The target was a DUF4411 family protein from Lactobacillaceae.

Target sequence: MSGYLIDSNILIVSNRNYRQDYFPVVWDFFKNNQDVYISNYVYDELLKLNDDLCQWTKNNYKNRVLPLEDSVTEYTKVINYVVSSGKWKPAGYEQWSNDVDKADPWLIAYALKHGFTIVTDENNTGPNGGSTNNEPKIPFVASYFKVDTINFWELLNRKHFKAQ

Starting minibinder sequence: GEEEEEDPLEIVIQVLKKILRPILRQLPKDDGIDEEEGEEIMEYLEEKLEEAENPEDIEEVVEEFIEFRR

In silico complex, binder last:
Amino acid sequence: MSGYLIDSNILIVSNRNYRQDYFPVVWDFFKNNQDVYISNYVYDELLKLNDDLCQWTKNNYKNRVLPLEDSVTEYTKVINYVVSSGKWKPAGYEQWSNDVDKADPWLIAYALKHGFTIVTDENNTGPNGGSTNNEPKIPFVASYFKVDTINFWELLNRKHFKAQ
Amino acid sequence: GEEEEEDPLEIVIQVLKKILRPILRQLPKDDGIDEEEGEEIMEYLEEKLEEAENPEDIEEVVEEFIEFRR
């Protein structure tokens, strides 16, 4: 029961900071670690960028795209929690409930179903006793469902990455 | 605008209506569910969602959806 789901920003920020031409070792890392996956919704988000990351993703990550249909039960629980817990006001939770293609709740749902660890650089922040107009954060919501989240540096550490 | 309340149950129902049909349509035809059969299943599930009165009713609809996947 192991595997990692990365959010789209892990790849987007990596493409910005570690350009493929200058840092092939980073992109080889993504290619070579067979237990690193993306959801169908993350894949679709990356393809909309229509840039060199979109092309890389098509060429290298098609076999890493996990179907979302197995997690509909978990997705329903995630949306219900966000909408009904009282922790987010409509302006906050609508970011997830009004966009069924948003990857964030699906990442949590899929990780909950299959016991995956989510990789995200989002802050683990959320309502502290009250409610917020801010969008839900993946680590905060995942914590409610006892889904582990780590940042990109911790993924690299677990995989023993070295830029040699 | 804090008074634009929407029933949480209705929000979840509308979210489910948006996701179930596309997922069902992605089923391979070789699984014994053709396009006409898939549409009948969705009409049934949407009707059940409109009848839902609590989160447990919604959960039942999702379970039925999963069962149609066989």

All structures and binding effects described here were predicted by computation, and none was measured in an experiment.

## Candidate 1: P8→T

The swap P8→T left predicted binding essentially unchanged. In the binder's first helix, proline had rested against the target's V83 and S84, and threonine met the same residues. Either small side chain apparently covered this patch adequately. The starting design remained the reference, the best design so far, on which each new candidate was built.

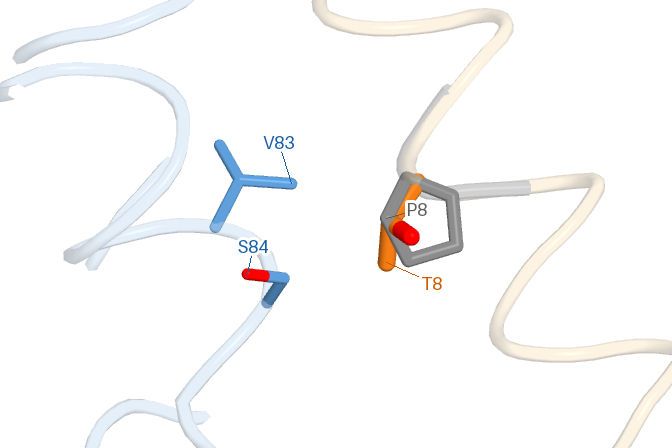
P8→T beside target V83 and S84, with the old side chain in gray, the new one in orange and the target's residues in blue. Throughout, dashed lines are the polar contacts of just the one model drawn; some don't hold up in repeat predictions, and the text doesn't count them.

## Candidate 2: V62→I

V62→I brought neither a predicted gain nor a loss, and the reference stood. Valine, in the binder's third helix, had lain against target V72 and T73. The longer isoleucine also reached target T76, but binder L16 lost its contact with that threonine. One contact seemed simply to have replaced another.

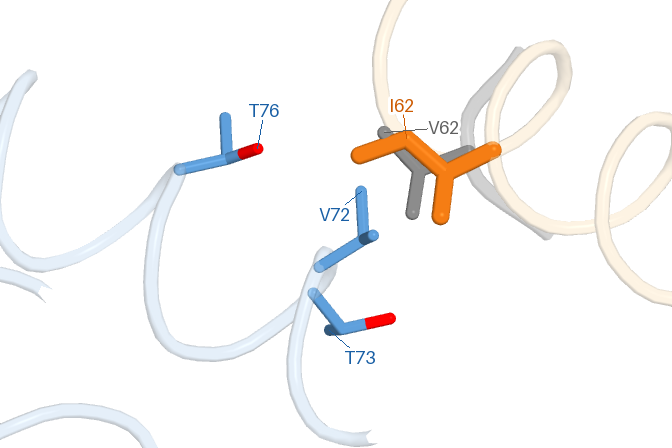
V62→I with target V72, T73 and T76.

## Candidate 3: P8→Y

With P8→Y, the prediction again stayed about level, so proline was retained. Tyrosine leaned on target V83 and S84, just as proline and threonine had. That side chains so different in size fared alike suggested a permissive position, with room for a ring but no reward for it.

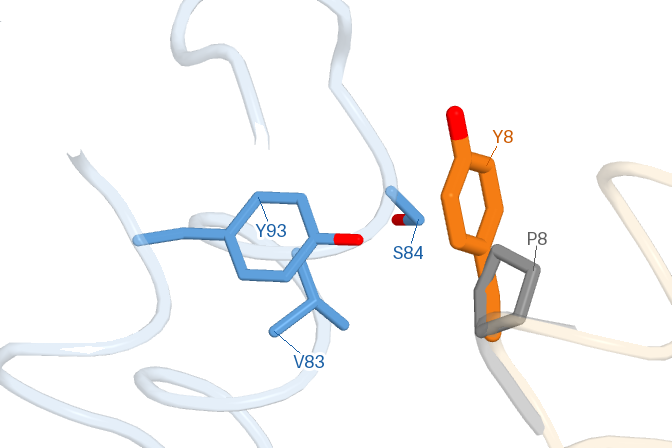
P8→Y near target V83, S84 and Y93.

## Candidate 4: V15→L + I19→K + E59→S

The combination V15→L + I19→K + E59→S produced a large predicted loss and was discarded. In the reference, binder V15 had nestled against target Y75, I79 and S97, and I19 against Y75, V100 and W106. Binder E59, in the third helix, had no consistent partner. The candidate could not be placed reliably on the target. Putting a charged lysine among aromatic and aliphatic groups was a plausible cause, though the swaps could not be judged separately.

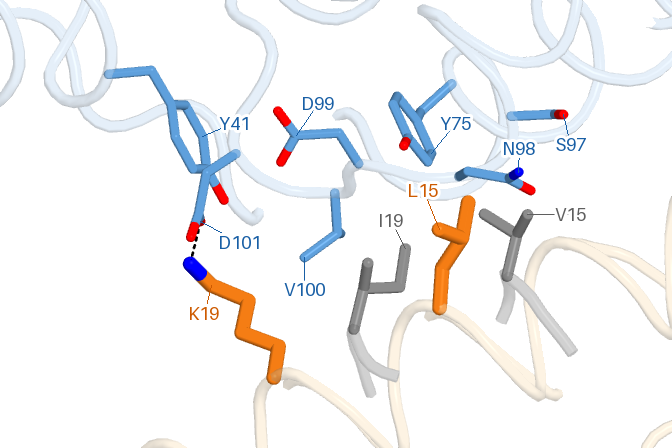
V15→L and I19→K, with target residues including Y41, Y75, S97 and V100.

## Candidate 5: P8→L + I11→R + I19→M

A large predicted loss followed P8→L + I11→R + I19→M, leaving the reference in place. No dependable model of the complex emerged. Binder I11 had offered a nonpolar surface to target V83 and Y93, which arginine might have matched poorly, and methionine replaced the branched I19 with a more flexible chain. The earlier tolerance at binder position 8 made leucine the least likely culprit.

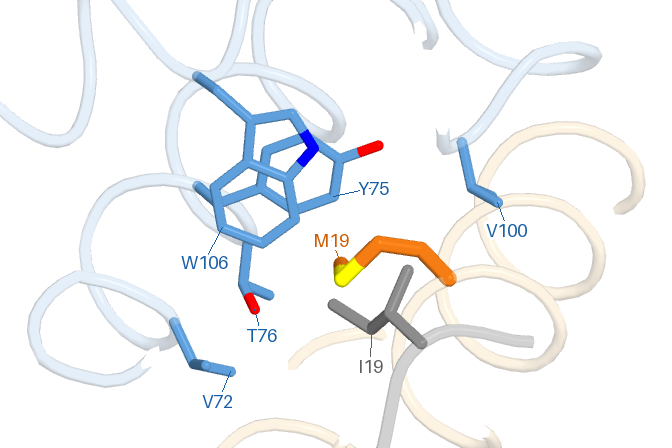
I19→M laid onto the earlier design's pose, with target V72, Y75, T76, V100 and W106.

## Candidate 6: V15→S + I19→M + V62→Q

V15→S + I19→M + V62→Q was set aside with a large predicted loss. Its position on the target was uncertain. Polar groups had replaced the binder valines facing target Y75 and I79 from the first helix, and V72 and T73 from the third, perhaps weakening nonpolar contact on both helices at once. I19→M also recurred here, but it was never tested alone.

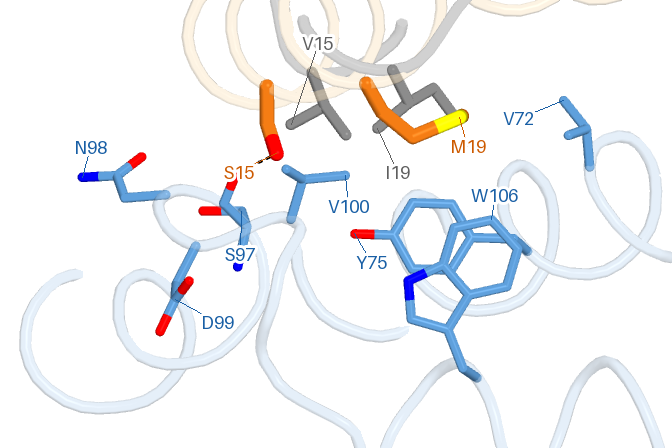
I19→M and V15→S, with target residues including Y75, S97, V100 and W106.

## Candidate 7: I11→F + L16→K + E59→S

For I11→F + L16→K + E59→S, the result was a large predicted loss, and none of the swaps was kept. The model gave no trustworthy binding arrangement. Phenylalanine might have crowded target V83 and Y93, where binder I11 had fitted, while lysine brought a charge to the spot where binder L16 had met target T76. Either could have contributed, as could the change at position 59.

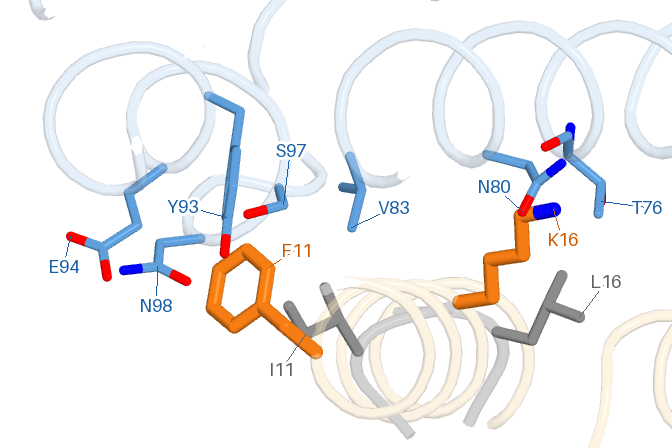
I11→F and L16→K laid onto the earlier design's pose, with target residues including T76, N80, V83 and Y93.

## Candidate 8: Q26→R

Q26→R gave a predicted gain and became the new reference. Glutamine, late in the binder's first helix, had made no lasting contact with the target. Arginine formed a salt bridge with E69 in a target loop. Its length and positive charge probably let it engage an acidic edge of the site without giving up anything in the nonpolar center.

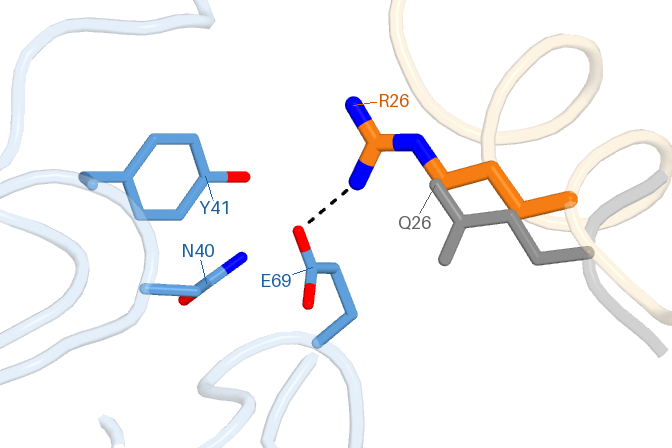
Q26→R near target N40, Y41 and E69.

## Candidate 9: K18→G

The swap K18→G led to a predicted loss, so lysine stayed. Binder K18 had lain against target V100, a reminder that lysine's hydrocarbon stem can serve as a packing surface. Glycine hardly reached that valine, and a new contact between binder I23 and target W106 did not compensate. Glycine's flexibility might also have loosened the helix.

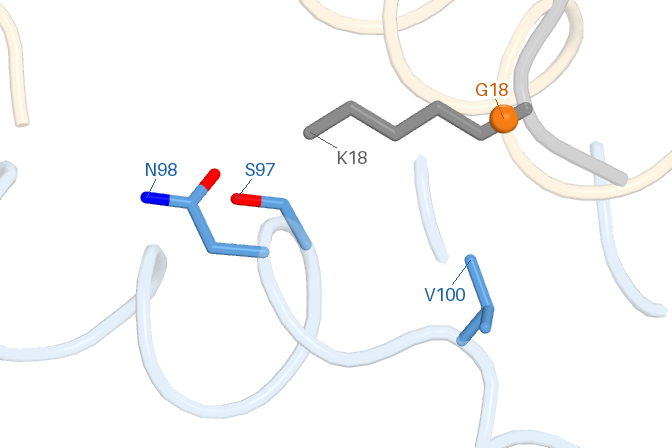
K18→G with target S97, N98 and V100.

## Candidate 10: L20→P

L20→P caused a large predicted loss and was dropped. Binder L20 had only grazed target V72, yet the proline variant could not be docked with any certainty. So slight a contact could hardly explain the result. More likely, proline, which lacks a backbone amide hydrogen, distorted the first helix right beside I19.

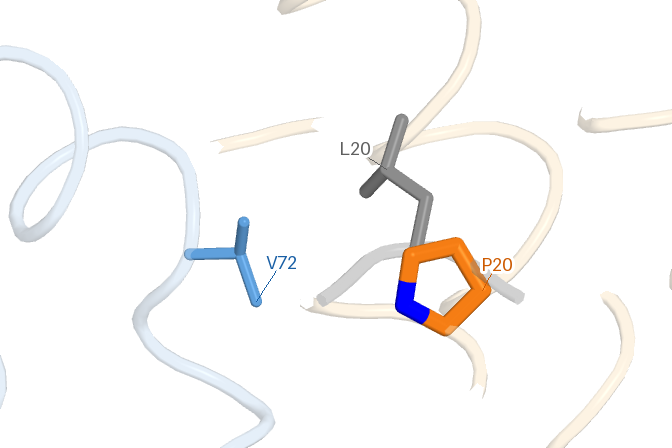
L20→P beside target V72.

## Candidate 11: P8→I + L16→Q + I58→H

Together, P8→I + L16→Q + I58→H yielded a large predicted loss, and the reference was unchanged. Isoleucine at binder position 8 kept target S84 but not V83. Glutamine at 16 exchanged light contact with target V72 and T76 for a hydrogen bond to the T76 backbone, and histidine at 58 lost the old isoleucine's faint contact with T76.

The whole binder also shifted. Its V15 now met target V83, its I19 met I79, and its K18 hydrogen-bonded to N98. However, binder I11 left target V83 and Y93, and V15 left Y75. The new contacts apparently could not replace the original nonpolar fit.

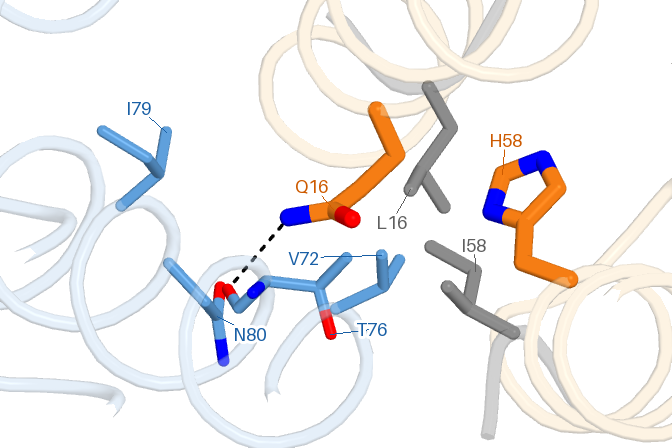
L16→Q and I58→H with target V72, T76, I79 and N80.

## Candidate 12: I23→F

I23→F came out as a predicted loss and was not retained. In this reference, binder I23 sat against target E69. Phenylalanine spread across target L68, E69 and V72, and the binder's R69 gained a salt bridge to the target's E69. These contacts did not explain the loss, but they showed that a broader footprint need not improve the prediction.

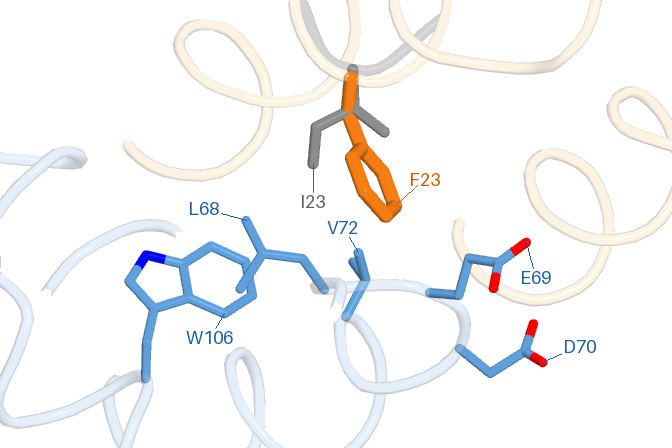
I23→F with target L68, E69, D70, V72 and W106.

## Candidate 13: I19→N

On its own, I19→N incurred a large predicted loss, and isoleucine stayed. Binder I19 had occupied the hydrophobic patch formed by target Y75, V100 and W106, and with asparagine there, no convincing complex was found. Burying an amide is costly unless it finds hydrogen-bond partners. This single swap pointed to position 19 as a nonpolar anchor.

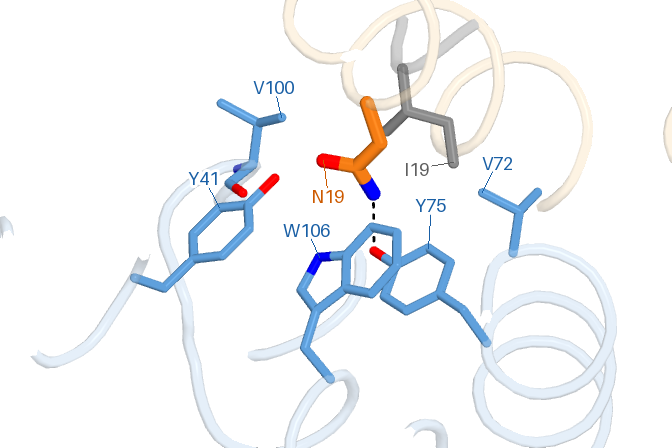
I19→N with target Y41, V72, Y75, V100 and W106.

## Candidate 14: P55→I

A predicted gain came from P55→I, which joined R26 in the reference. Proline, near the start of the binder's third helix, had just brushed target N80. Isoleucine settled against it. Even a polar residue such as asparagine offers surface for close packing, and the branched side chain probably made better use of it.

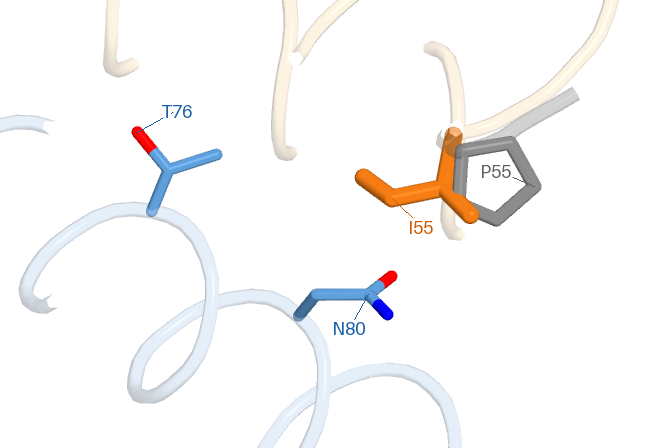
P55→I near target T76 and N80.

## Candidate 15: L16→T + L20→K + E59→H

L16→T + L20→K + E59→H registered a large predicted loss and went no further. Binder L16 had lightly touched target V72 and T76, whereas threonine skimmed only T76. Lysine at 20 lost leucine's marginal contact with V72. In this reference, binder E59 formed a salt bridge with target K77, which histidine replaced with packing against K77 and a hydrogen bond to T76.

The lost charge pair might have mattered. So might the leucines, which could have supported the binder's own fold despite their modest contact with the target.

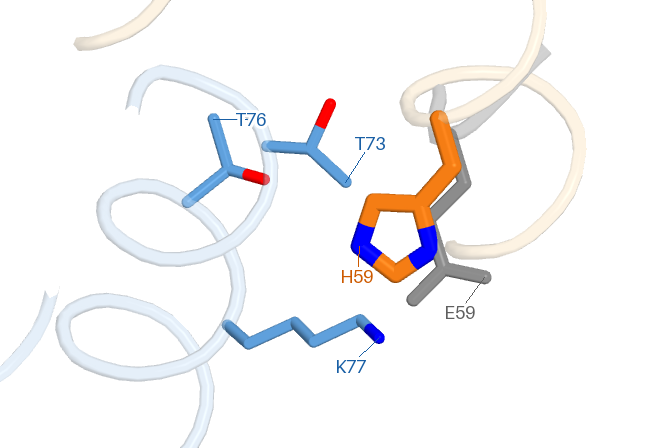
E59→H with target T73, T76 and K77.

## Candidate 16: I19→V

I19→V made no appreciable difference to predicted binding, and the reference was kept. Valine preserved the contacts with target Y75, V100 and W106, while binder F65 and I66 came to rest against target V72. Set beside the asparagine result, this suggested that the anchor could spare a carbon as long as it remained nonpolar.

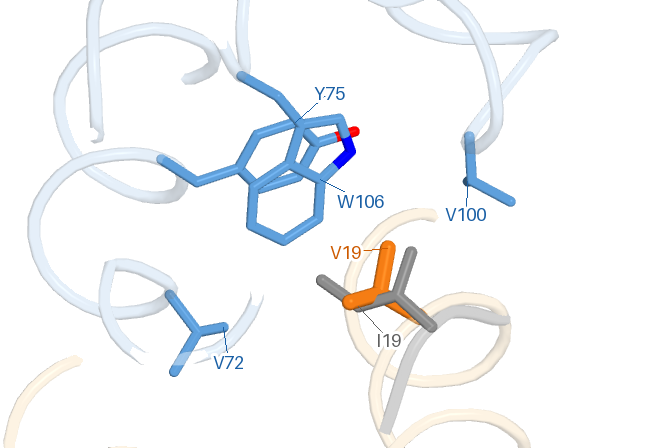
I19→V with target V72, Y75, V100 and W106.

## Candidate 17: V15→N

With V15→N came a predicted loss, so valine was retained. Binder V15 had fitted against target Y75, I79 and S97. Asparagine still touched Y75 and I79, and it formed hydrogen bonds to Y75 and the S97 backbone. Those bonds perhaps repaid only part of the cost of stripping water from the amide, which would explain a loss milder than that from asparagine at position 19.

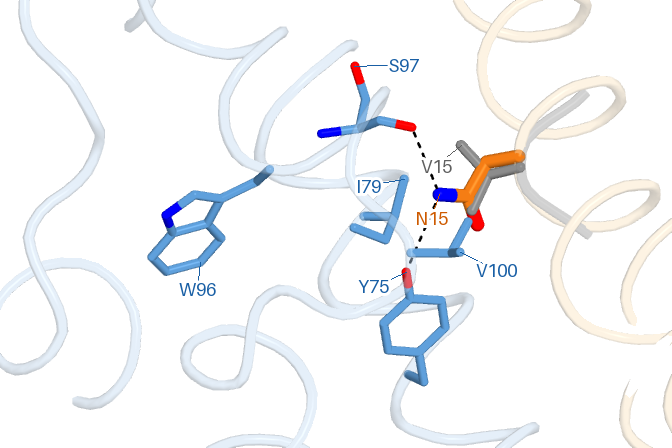
V15→N with target Y75, I79, W96, S97 and V100.

## Candidate 18: E6→R + I19→V + P22→K

The combination E6→R + I19→V + P22→K delivered a predicted gain, and all three swaps entered the reference. In the loop before the binder's first helix, E6 had scarcely reached target Y93, but arginine formed a salt bridge with target E94. Within that helix, P22 had lacked a regular partner, but lysine paired with target D101. Valine at 19 kept target Y75, V100 and W106 and added V72, while binder L16 regained firm contact with T76.

Because I19→V alone had been neutral, the new positive charges were the likelier source of the gain, though their shares could not be separated. Removing a proline from the helix might also have helped.

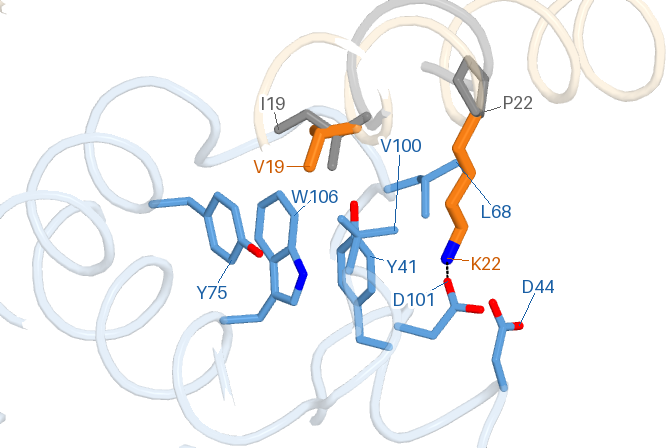
I19→V and P22→K, with target residues including Y75, V100, D101 and W106.

## Candidate 19: L16→F + K18→H + V19→R

L16→F + K18→H + V19→R resulted in a large predicted loss and was not adopted. No binding mode could be assigned with confidence. The swaps altered the binder side chains that had met target T76, V100 and the patch around Y75 and W106. Arginine at the nonpolar anchor was the leading suspect, given the asparagine result, but the new rings at 16 and 18 could also have interfered.

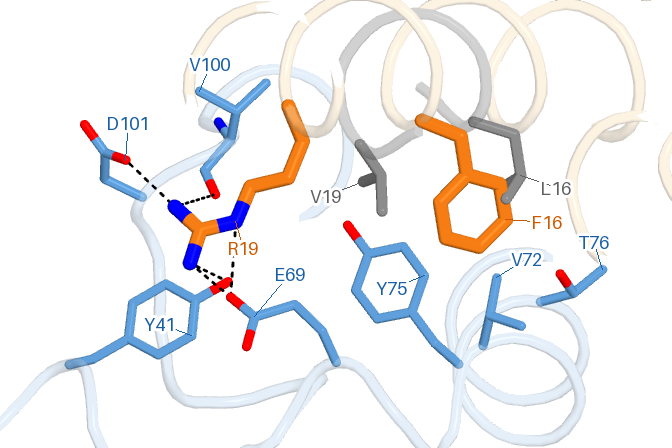
V19→R and L16→F, with target residues including V72, Y75, T76 and V100.

## The final design

Candidate 18 was the best design overall. It carried E6→R + I19→V + P22→K + Q26→R + P55→I, and it showed a large predicted gain over the start, with a confidently modelled interface.

Final sequence: GEEEERDPLEIVIQVLKKVLRKILRRLPKDDGIDEEEGEEIMEYLEEKLEEAENIEDIEEVVEEFIEFRR

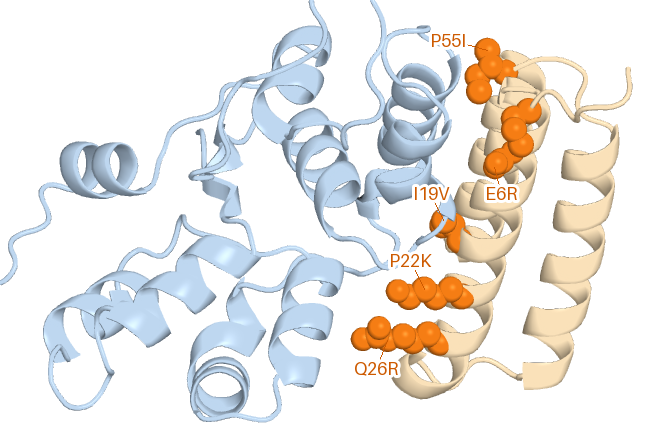
The final complex, with the target in pale blue, the binder in pale orange and the side chains that differ from the start as orange spheres.

The predictions favored a binder whose first helix presented a compact nonpolar face. Position 19 suited isoleucine or valine against target Y75, V100 and W106, and position 15 suited valine against Y75, I79 and S97. Binder I11, V12, L16 and I23 extended that face, and the stem of K18 covered target V100. From the third helix, isoleucine at 55 was favored against target N80, and either valine or isoleucine served at 62, beside V72 and T73. Position 8 accepted varied side chains.

Around this center, the models favored complementary charges. Binder R6 paired with target E94, K22 with D101, and E59 with K77. Binder R26, which had first paired with target E69, ended in a salt bridge with D44, hydrogen-bonding to N40 and lying against L68, so a long basic side chain seemed to suit that acidic edge through more than one partner.

The predictions disfavored asparagine at binder positions 15 and 19, glycine at 18, proline at 20 and phenylalanine at 23. Every combination that put a charge at 11, 16 or 19, or otherwise replaced L16, also fared badly, although those effects were never isolated. The predicted gains came from keeping the center nonpolar and giving underused positions at its rim a partner on the target.